User: The target is the phosphocarrier protein HPr from Bacillota.

Target sequence: MIQAIVEITNNEGLHARPASDFSKTSMKYKSEIKVYKNNEEKAYNPKSILSVMSMGAVKGDVLRIEASGEDEAAAIEGLKTILENCNK

Starting antibody Fv, heavy chain (HC) and light chain (LC), each numbered sequentially: VH: QVQLVQSGAEVKKPGASVKVSCKASGYLSVLEVFNWMRQAPGQGLEWMGWITPFGGNTKYADKFQGRVTFTLDTSISTAYMELSRLRSDDTAVYYCAREILLLGVIDYWGQGTLVTVSS VL: DVVMTQSPLSLPVTLGQPASISCRSSQSLVNIFGDDDVHWYLQKPGQSPQLLIYKVSDRFSGVPDRFSGSGSGTDFTLKISRVEAEDVGVYYCMQDLHDPYTFGQGTKLEIK

Predicted complex (target, then binder):
Amino acid sequence: MIQAIVEITNNEGLHARPASDFSKTSMKYKSEIKVYKNNEEKAYNPKSILSVMSMGAVKGDVLRIEASGEDEAAAIEGLKTILENCNK
Amino acid sequence: QVQLVQSGAEVKKPGASVKVSCKASGYLSVLEVFNWMRQAPGQGLEWMGWITPFGGNTKYADKFQGRVTFTLDTSISTAYMELSRLRSDDTAVYYCAREILLLGVIDYWGQGTLVTVSS
Amino acid sequence: DVVMTQSPLSLPVTLGQPASISCRSSQSLVNIFGDDDVHWYLQKPGQSPQLLIYKVSDRFSGVPDRFSGSGSGTDFTLKISRVEAEDVGVYYCMQDLHDPYTFGQGTKLEIK
């Protein structure tokens, strides 16, 4: 299991297209993936579009992404990059 | 810019197998996915599935499930598609293509590999 | 499977005139975030497909601005404001929201 931490800095947050891309990208990986927002106990499943929608990440939110499995390193690198691209 | 170079044309008999290679230029990224499509002569495009370069996760279109296998050799940036139990309606040009996850789209295609199945 | 239906299938056009190609899907292609996963490809004679427009309306790198895309849900359109000789080929719409990914039948654009 490995993790990364990304703060959302885009004024619109993790909005429509970036949210969709985040979810679709997570579906490419075999690893189990969990996302935690702002030290909350609730785990969001990025492979569920509904879960990403319910997470509703906004500017200032800090997301911790955990991945466990054969491709955990690729999953973390890929998902982190998607979120960093959102922040541009 | 990515270039995808595929192996040469093949002629096969019914019942045989074919293995098509697809070599990507440069280093593979975790954000790239190899997709495979085919196009029968004078016909449209048909998606066959994808493979990820790291971890080897695959998705096969149901139509090809059980007959197609995707593999990858990351050390030479080369994807492979093997189609077994060939029949005459498998005659087509087979394409590999890159899906780039940052854009969420298949953007660059290989030149295609003609596979002809005839007795 | 999602069926992508293109119209027309054959499109003869006079050089310099506009062209319009319709693509209709058998299911809505809008995801719950409101983003539509419809893309347009051109296959020039003897060549592999090349990406023109992705996610309905975004032009791919190097694609001239005479190409534009629009639509949502089930109805999508590719427009060429002024057809040039280099635009000859078969145009395909494609969806990658639903498994399996599917293409339209193709629209063959020819110069009259």
């Amino acid at each position: 299991m490995i993790q990364a931490i990304v703060e959302i800095t885009n004024n619109e947050g993790l909005h429509a297209r970036p949210a969709s891309d985040f979810s679709k990208t997570s579906m490419k990986y075999k690893s189990e993936i969990k996302v935690y927002k702002n030290n909350e106990e609730k785990a969001y499943n990025p492979k569920s579009i509904l879960s990403v929608m319910s997470m509703g990440a906004v500017k200032g939110d800090v997301l911790r992404i955990e991945a466990s499995g054969e491709d955990e390193a690729a999953a973390i690198e890929g998902l982190k990059t998607i979120l960093e691209n959102c922040n541009k | 810019q990515v270039q995808l170079v595929q192996s040469g044309a093949e002629v096969k008999k019914p019942g045989a197998s074919v293995k098509v290679s697809c070599k990507a230029s440069g280093y593979l990224s975790v954000l790239e996915v190899f997709n495979w499509m085919r196009q029968a002569p004078g016909q449209g495009l048909e998606w066959m599935g994808w493979i990820t370069p790291f971890g080897g996760n695959t998705k096969y279109a149901d139509k090809f499930q059980g007959r197609v296998t995707f593999t990858l050799d990351t050390s030479i940036s080369t994807a492979y598609m093997e189609l077994s139990r060939l029949r005459s309606d498998d005659t087509a040009v087979y394409y590999c293509a890159r899906e780039i996850l940052l854009l969420g789209v298949i953007d660059y295609w290989g030149q295609g590999t003609l596979v002809t199945v005839s007795s | 499977d999602v069926v992508m239906t293109q119209s027309p299938l054959s499109l003869p056009v006079t050089l310099g005139q506009p062209a319009s190609i319709s693509c209709r899907s058998s299911q809505s292609l809008v995801n719950i975030f409101g983003d539509d996963d419809v893309h347009w490809y051109l296959q020039k004679p003897g060549q592999s497909p090349q990406l023109l427009i992705y996610k309905v309306s975004d032009r791919f790198s190097g694609v001239p601005d005479r190409f534009s895309g629009s639509g949502s849900g089930t109805d999508f359109t590719l427009k060429i404001s002024r057809v040039e000789a280099e635009d000859v080929g078969v145009y395909y719409c494609m969806q990658d929201l639903h498994d399996p990914y599917t293409f339209g039948q193709g629209t063959k654009l020819e110069i009259k």

Advisor: All structures and binding effects here come from computation, not measurement.

User: The first candidate swaps LC D to I at position 35 and D to E at position 96. LC D35 forms a salt bridge with target R17 but lies near target D21, while LC D96 pairs with target K24. Is this an upgrade over the start?

Advisor: Yes, it's a predicted upgrade and becomes the current lead. LC I35 rests against target A16, R17 and S20, and LC E96 keeps its salt bridge. Shedding a repulsion and adding nonpolar contact may outweigh the lost ion pair, though neither swap is tested alone.

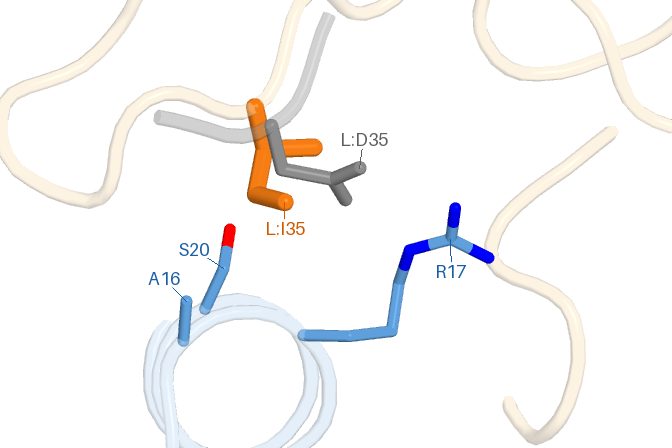
LC D to I at position 35 by target A16, R17 and S20, with the old side chain gray, the new one orange and target residues blue. Only one of the repeated predictions is pictured each time, with dashes for its possible hydrogen bonds; a bond that most other predictions lack is treated as absent in the text.

User: HC V30 touches target A74 and E77, and backbone hydrogen bonds join it to target Y29 and HC G55 to target K30. With HC V to Y at position 30 and G to E at position 55, would the binder hold more firmly?

Advisor: No, less firmly, the predictions say. HC Y30 also reaches target A73, and HC E55 meets target E70 and D71, but both backbone bonds disappear. That loss, or placing an acid among acids, could explain it.

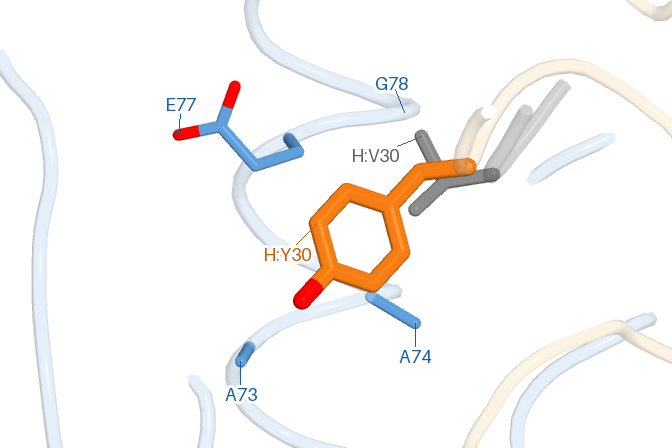
HC V to Y at position 30, by target A73, A74, E77 and G78.

User: Summarise the consequence of HC F to V at position 54 and N to S at position 57. HC F54 grazes target D71 and A74, while HC N57 bonds to the backbone of target K28 and touches target K30.

Advisor: Reduced binding is predicted. HC S57 keeps the same contacts and HC V54 sits against target A74, but HC V30 loses its bond to target Y29, so the cost may be indirect.

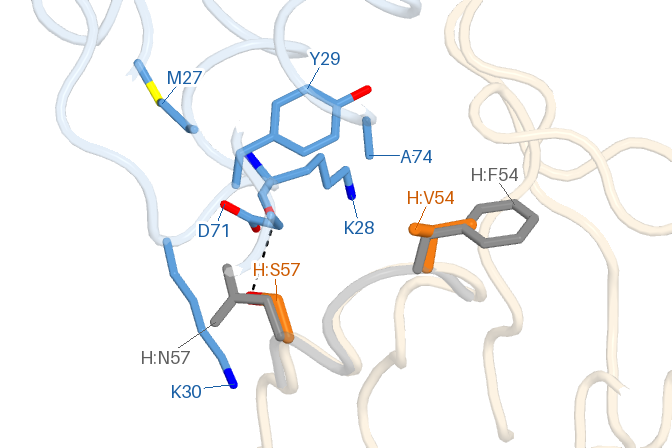
HC N to S at position 57 and F to V at position 54, by target K28, K30, D71 and A74.

User: LC N31 hydrogen-bonds to target S20 and touches target I49. Does LC N to D at position 31, with HC F to Y at the lightly engaged position 54, bring stronger binding?

Advisor: No, computed binding roughly matches the current lead, which stays. HC Y54 still only brushes the target. LC D31 keeps both contacts and gains a salt bridge to target K24 as LC E96 loses its own, suggesting that one acid simply replaces another.

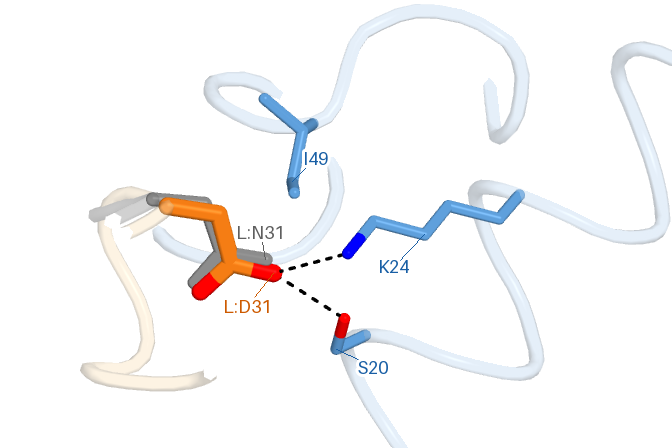
LC N to D at position 31, by target S20, K24 and I49.

User: LC F33 nestles among target A16, A19, S20, I49, V52 and M53. What's the effect of LC F to N at position 33, plus HC V to F at position 30 beside target Y29, A74 and E77?

Advisor: Negative, by a large predicted margin. LC N33 bonds to the backbone of target A16 but gives up target A19, S20 and V52, and HC F30 loses the bond to target Y29. A small amide probably covers this mostly hydrophobic patch poorly, though both swaps may contribute.

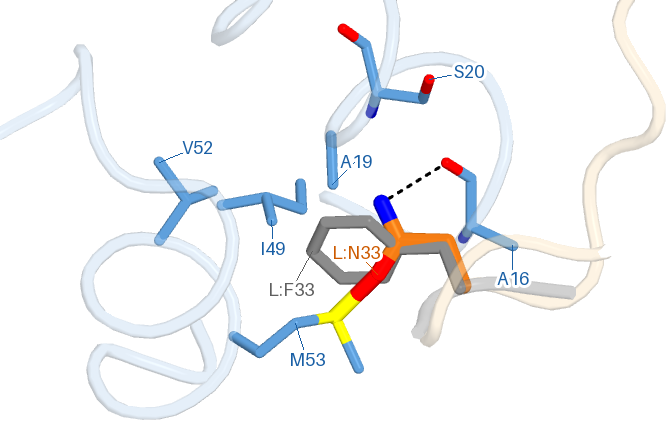
LC F to N at position 33, among target A16, A19, S20, I49, V52 and M53.

User: What are HC V to L at position 30 and LC V to N at position 30 likely to do? The HC valine has that bond to target Y29, while the LC valine makes no lasting target contact.

Advisor: Likely diminish binding, according to the modelling. LC N30 stays off the target. HC L30 still touches target A74 and E77 but loses the backbone bond, and HC L31 leaves target G78. Extra bulk may displace this loop.

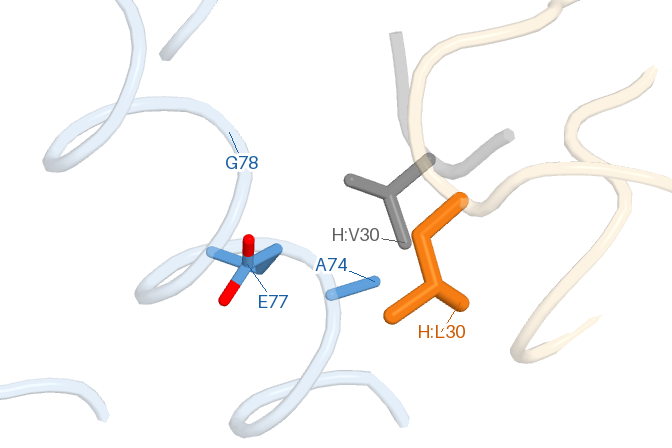
HC V to L at position 30, by target A74, E77 and G78.

User: Is HC V to A at position 30, at that same site, an upgrade together with LC H to Q at position 98, where the histidine has no stable target contact?

Advisor: Yes, a computed upgrade, and both swaps enter the current lead. HC A30 preserves the bond to target Y29 and the contacts with target A74 and E77, while LC Q98 remains unengaged. A small side chain seems to fit, but the unchanged contacts don't explain the gain.

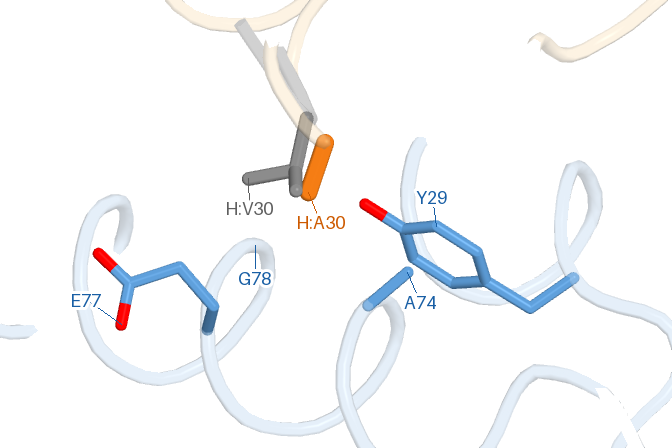
HC V to A at position 30, by target Y29, A74, E77 and G78.

User: HC F54 now leans on target A74, and HC E99 pairs with target K28. Would HC F to V at position 54 and E to P at position 99 give a firmer hold?

Advisor: No, a far looser one is expected, and the complex can't be modelled reliably. Proline removes the charge and constrains the backbone, which might disrupt CDR-H3, but there are no dependable contacts to confirm that.

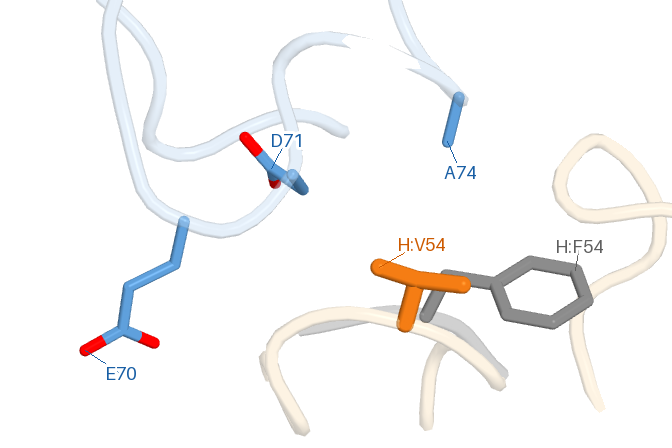
HC F to V at position 54, by target E70, D71 and A74.

User: Summarise what follows from HC G to S at position 56 and L to K at position 102. The glycine skims target K30, and the leucine contacts target N85.

Advisor: Greatly reduced predicted binding. HC S56 gains a backbone hydrogen bond to target K30, but HC K102 loses the leucine's contact and lies near target K88. Lost packing and repulsion between the lysines are plausible causes.

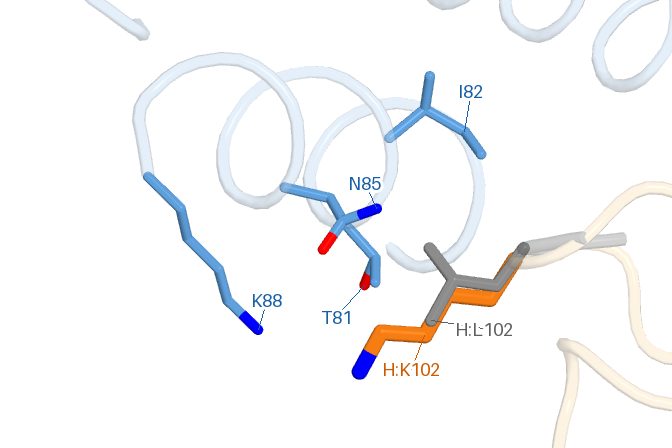
HC L to K at position 102, by target T81, I82, N85 and K88.

User: HC W50 lies against target K28, LC Y101 hydrogen-bonds to that lysine, and HC G104 just reaches target K24. Do HC W to M at position 50, HC G to R at position 104 and LC Y to F at position 101 strengthen binding?

Advisor: No, computed binding weakens sharply, with no trustworthy placement on the target. The swaps remove a ring and a hydroxyl around target K28 and could put positive charge near target K24. Any of these might be responsible.

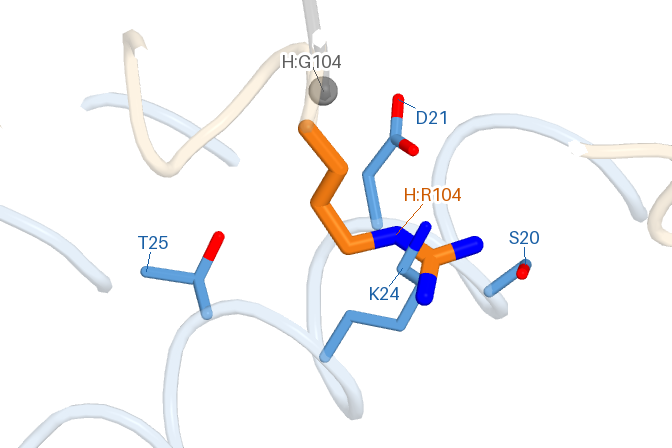
HC G to R at position 104, overlaid on the current lead's pose by target S20, D21, K24 and T25.

User: HC L101 touches target T25 and K28. What's the effect of HC L to Y at position 101, with HC G to D at position 104 next to target K24?

Advisor: Negative, and strongly so in the predictions. HC D104 forms a salt bridge with target K24 but also sits near target D21. HC Y101 shifts to target T81, and LC Y101 loses its bond to target K28. The new ion pair apparently can't offset the repulsion and lost contacts.

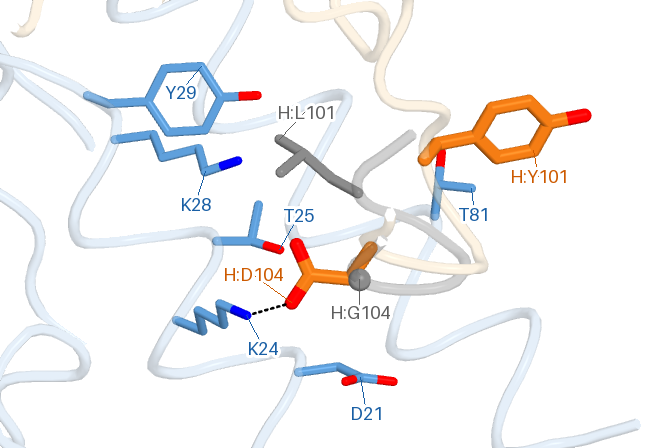
HC L to Y at position 101 and G to D at position 104, by target D21, K24, T25, K28 and T81.

User: What are LC F to Y at position 33 and D to E at position 58 likely to do? The phenylalanine covers the hydrophobic patch, and the aspartate pairs with target R17.

Advisor: They're expected to diminish binding. LC E58 retains the salt bridge. LC Y33 bonds to the backbone of target M53 but loses target V52, and LC I35 loses target S20. Accommodating the hydroxyl may spoil the ring's fit.

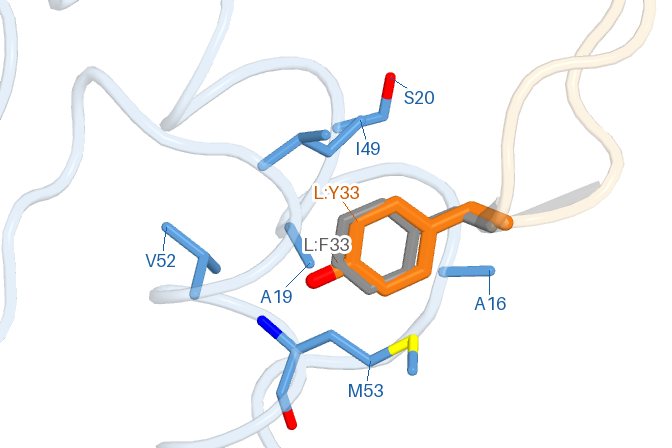
LC F to Y at position 33, among target A16, A19, S20, I49, V52 and M53.

User: Are LC N to L at position 31 and D to Y at position 58 an upgrade? The first residue contacts target S20 and I49, the second target R17.

Advisor: No, a predicted downgrade. The hydrogen bond and salt bridge both vanish, and LC I32 comes away from target I49, L50 and M53. Those polar links may help seat the neighbouring hydrophobic contacts.

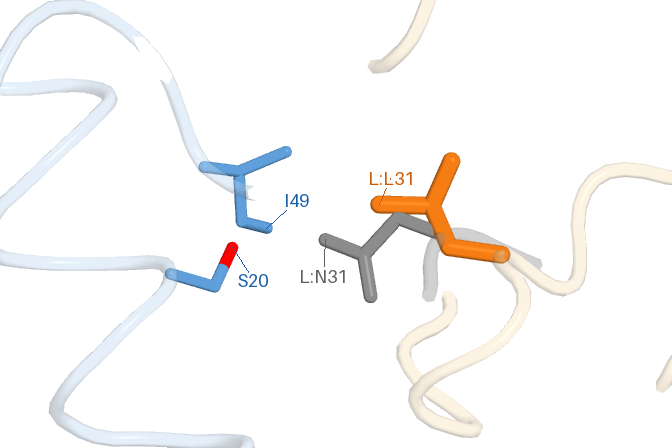
LC N to L at position 31, by target S20 and I49.

User: Would the binder hold more firmly with HC A to L at position 30, HC E to D at position 99 and LC N to Q at position 31? The present residues bond to target Y29, K28 and S20, respectively.

Advisor: No, far less firmly, as modelled. All three bonds are lost, and LC I32 and LC F33 shed some packing. The last two swaps keep their functional groups but alter their reach, so length probably matters, though the effects can't be separated.

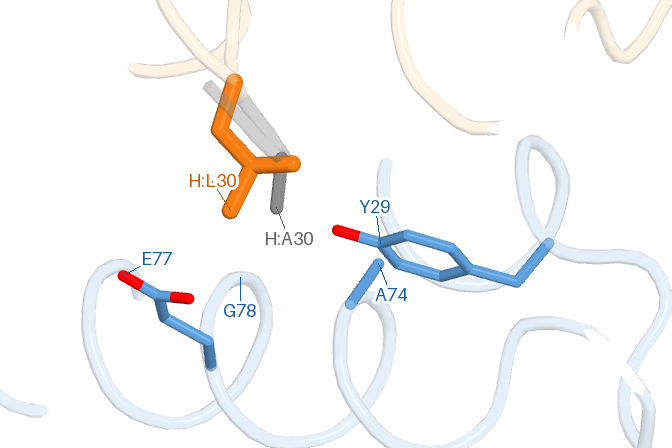
HC A to L at position 30, by target Y29, A74, E77 and G78.

User: Summarise the result of HC G to W at position 56 and N to W at position 57. Both residues lie by target K30, and the asparagine bonds to the backbone of target K28.

Advisor: Reduced computed binding. HC W56 meets target E70 and D71, and HC W57 spans target K28, Y29 and K30. However, target K28 loses its hydrogen bonds from both the asparagine and LC Y101, and the added surface seemingly doesn't compensate.

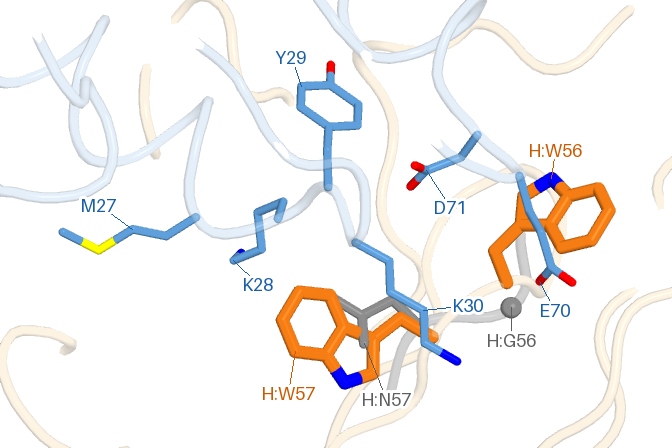
HC N to W at position 57 and G to W at position 56, by target K28, Y29, K30, E70 and D71.

User: HC W50 flanks target K28, and LC I32 touches target I49, L50 and M53. Do HC W to F at position 50 and LC I to Y at position 32 bring stronger binding?

Advisor: No, predicted binding weakens. Both new residues keep the same partners, and only LC N31's contact with target I49 goes. The contacts offer little explanation here.

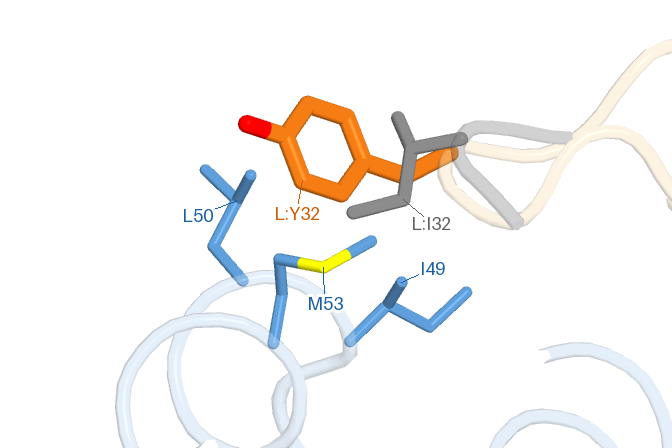
LC I to Y at position 32, by target I49, L50 and M53.

User: What's the effect of LC N to D at position 31, I to P at position 32 and E to D at position 96? The asparagine contacts target S20 and I49, the isoleucine target I49, L50 and M53, and the glutamate target K24.

Advisor: Positive, by prediction, so this becomes the current lead. LC D31 keeps the bond to target S20 and both packs and pairs with target K24, while LC D96 disengages. LC P32 retains target I49 and L50. LC D31 appeared earlier in a neutral candidate, so context seems to matter: proline may stiffen the loop, or the shorter LC D96 may leave room around the lysine.

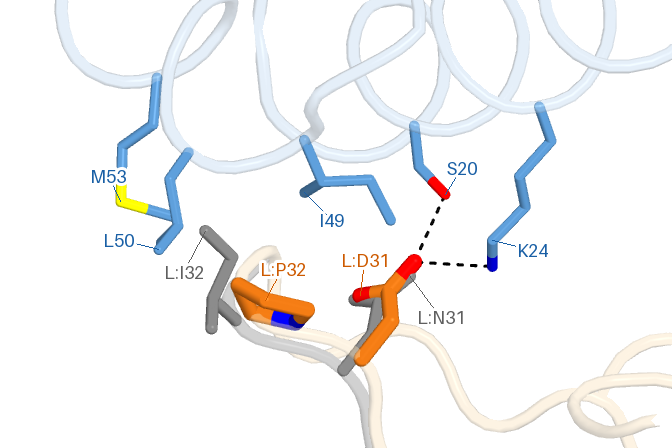
LC I to P at position 32 and N to D at position 31, by target S20, K24, I49, L50 and M53.

User: Which design is best overall, and what does this target want from a binder?

Advisor: That last candidate is best, with far better predicted binding than the start. It carries HC A30 and LC D31, P32, I35 and Q98, with LC position 96 back to its original aspartate.

Final sequence: VH: QVQLVQSGAEVKKPGASVKVSCKASGYLSALEVFNWMRQAPGQGLEWMGWITPFGGNTKYADKFQGRVTFTLDTSISTAYMELSRLRSDDTAVYYCAREILLLGVIDYWGQGTLVTVSS VL: DVVMTQSPLSLPVTLGQPASISCRSSQSLVDPFGIDDVHWYLQKPGQSPQLLIYKVSDRFSGVPDRFSGSGSGTDFTLKISRVEAEDVGVYYCMQDLQDPYTFGQGTKLEIK

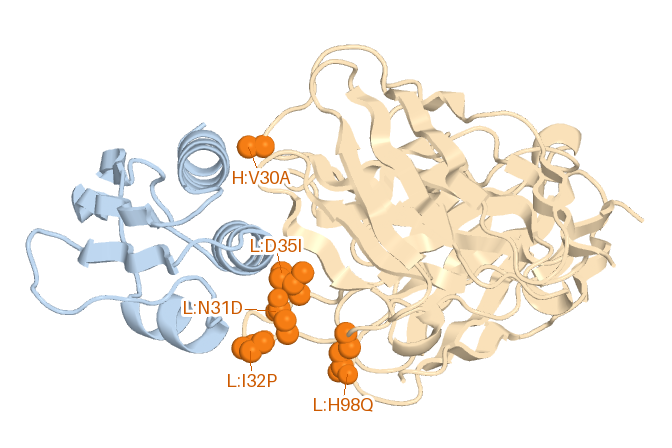
The whole final complex, with the target pale blue, the binder pale orange and side chains that differ from the start as orange spheres.

Because the swaps come in groups, preferences at single positions are inferences. The predictions favor well-placed acids facing the target's basic residues: HC E99 for target K28, LC D31 and D37 for target K24, and LC D58 for target R17. Around target K28, they also favor packing from HC W50 and L101, with hydrogen bonds from HC N57 and LC Y101.

On the patch around target A16 and I49, they favor the nonpolar LC P32, F33 and I35. HC position 30 does best small, keeping its backbone bond to target Y29, while HC L31 and L102 cover the helix bearing target I82.

The predictions disfavor bulk at HC positions 30 and 57, polar groups at LC position 33, like charges facing each other, and trading established hydrogen bonds for more surface contact.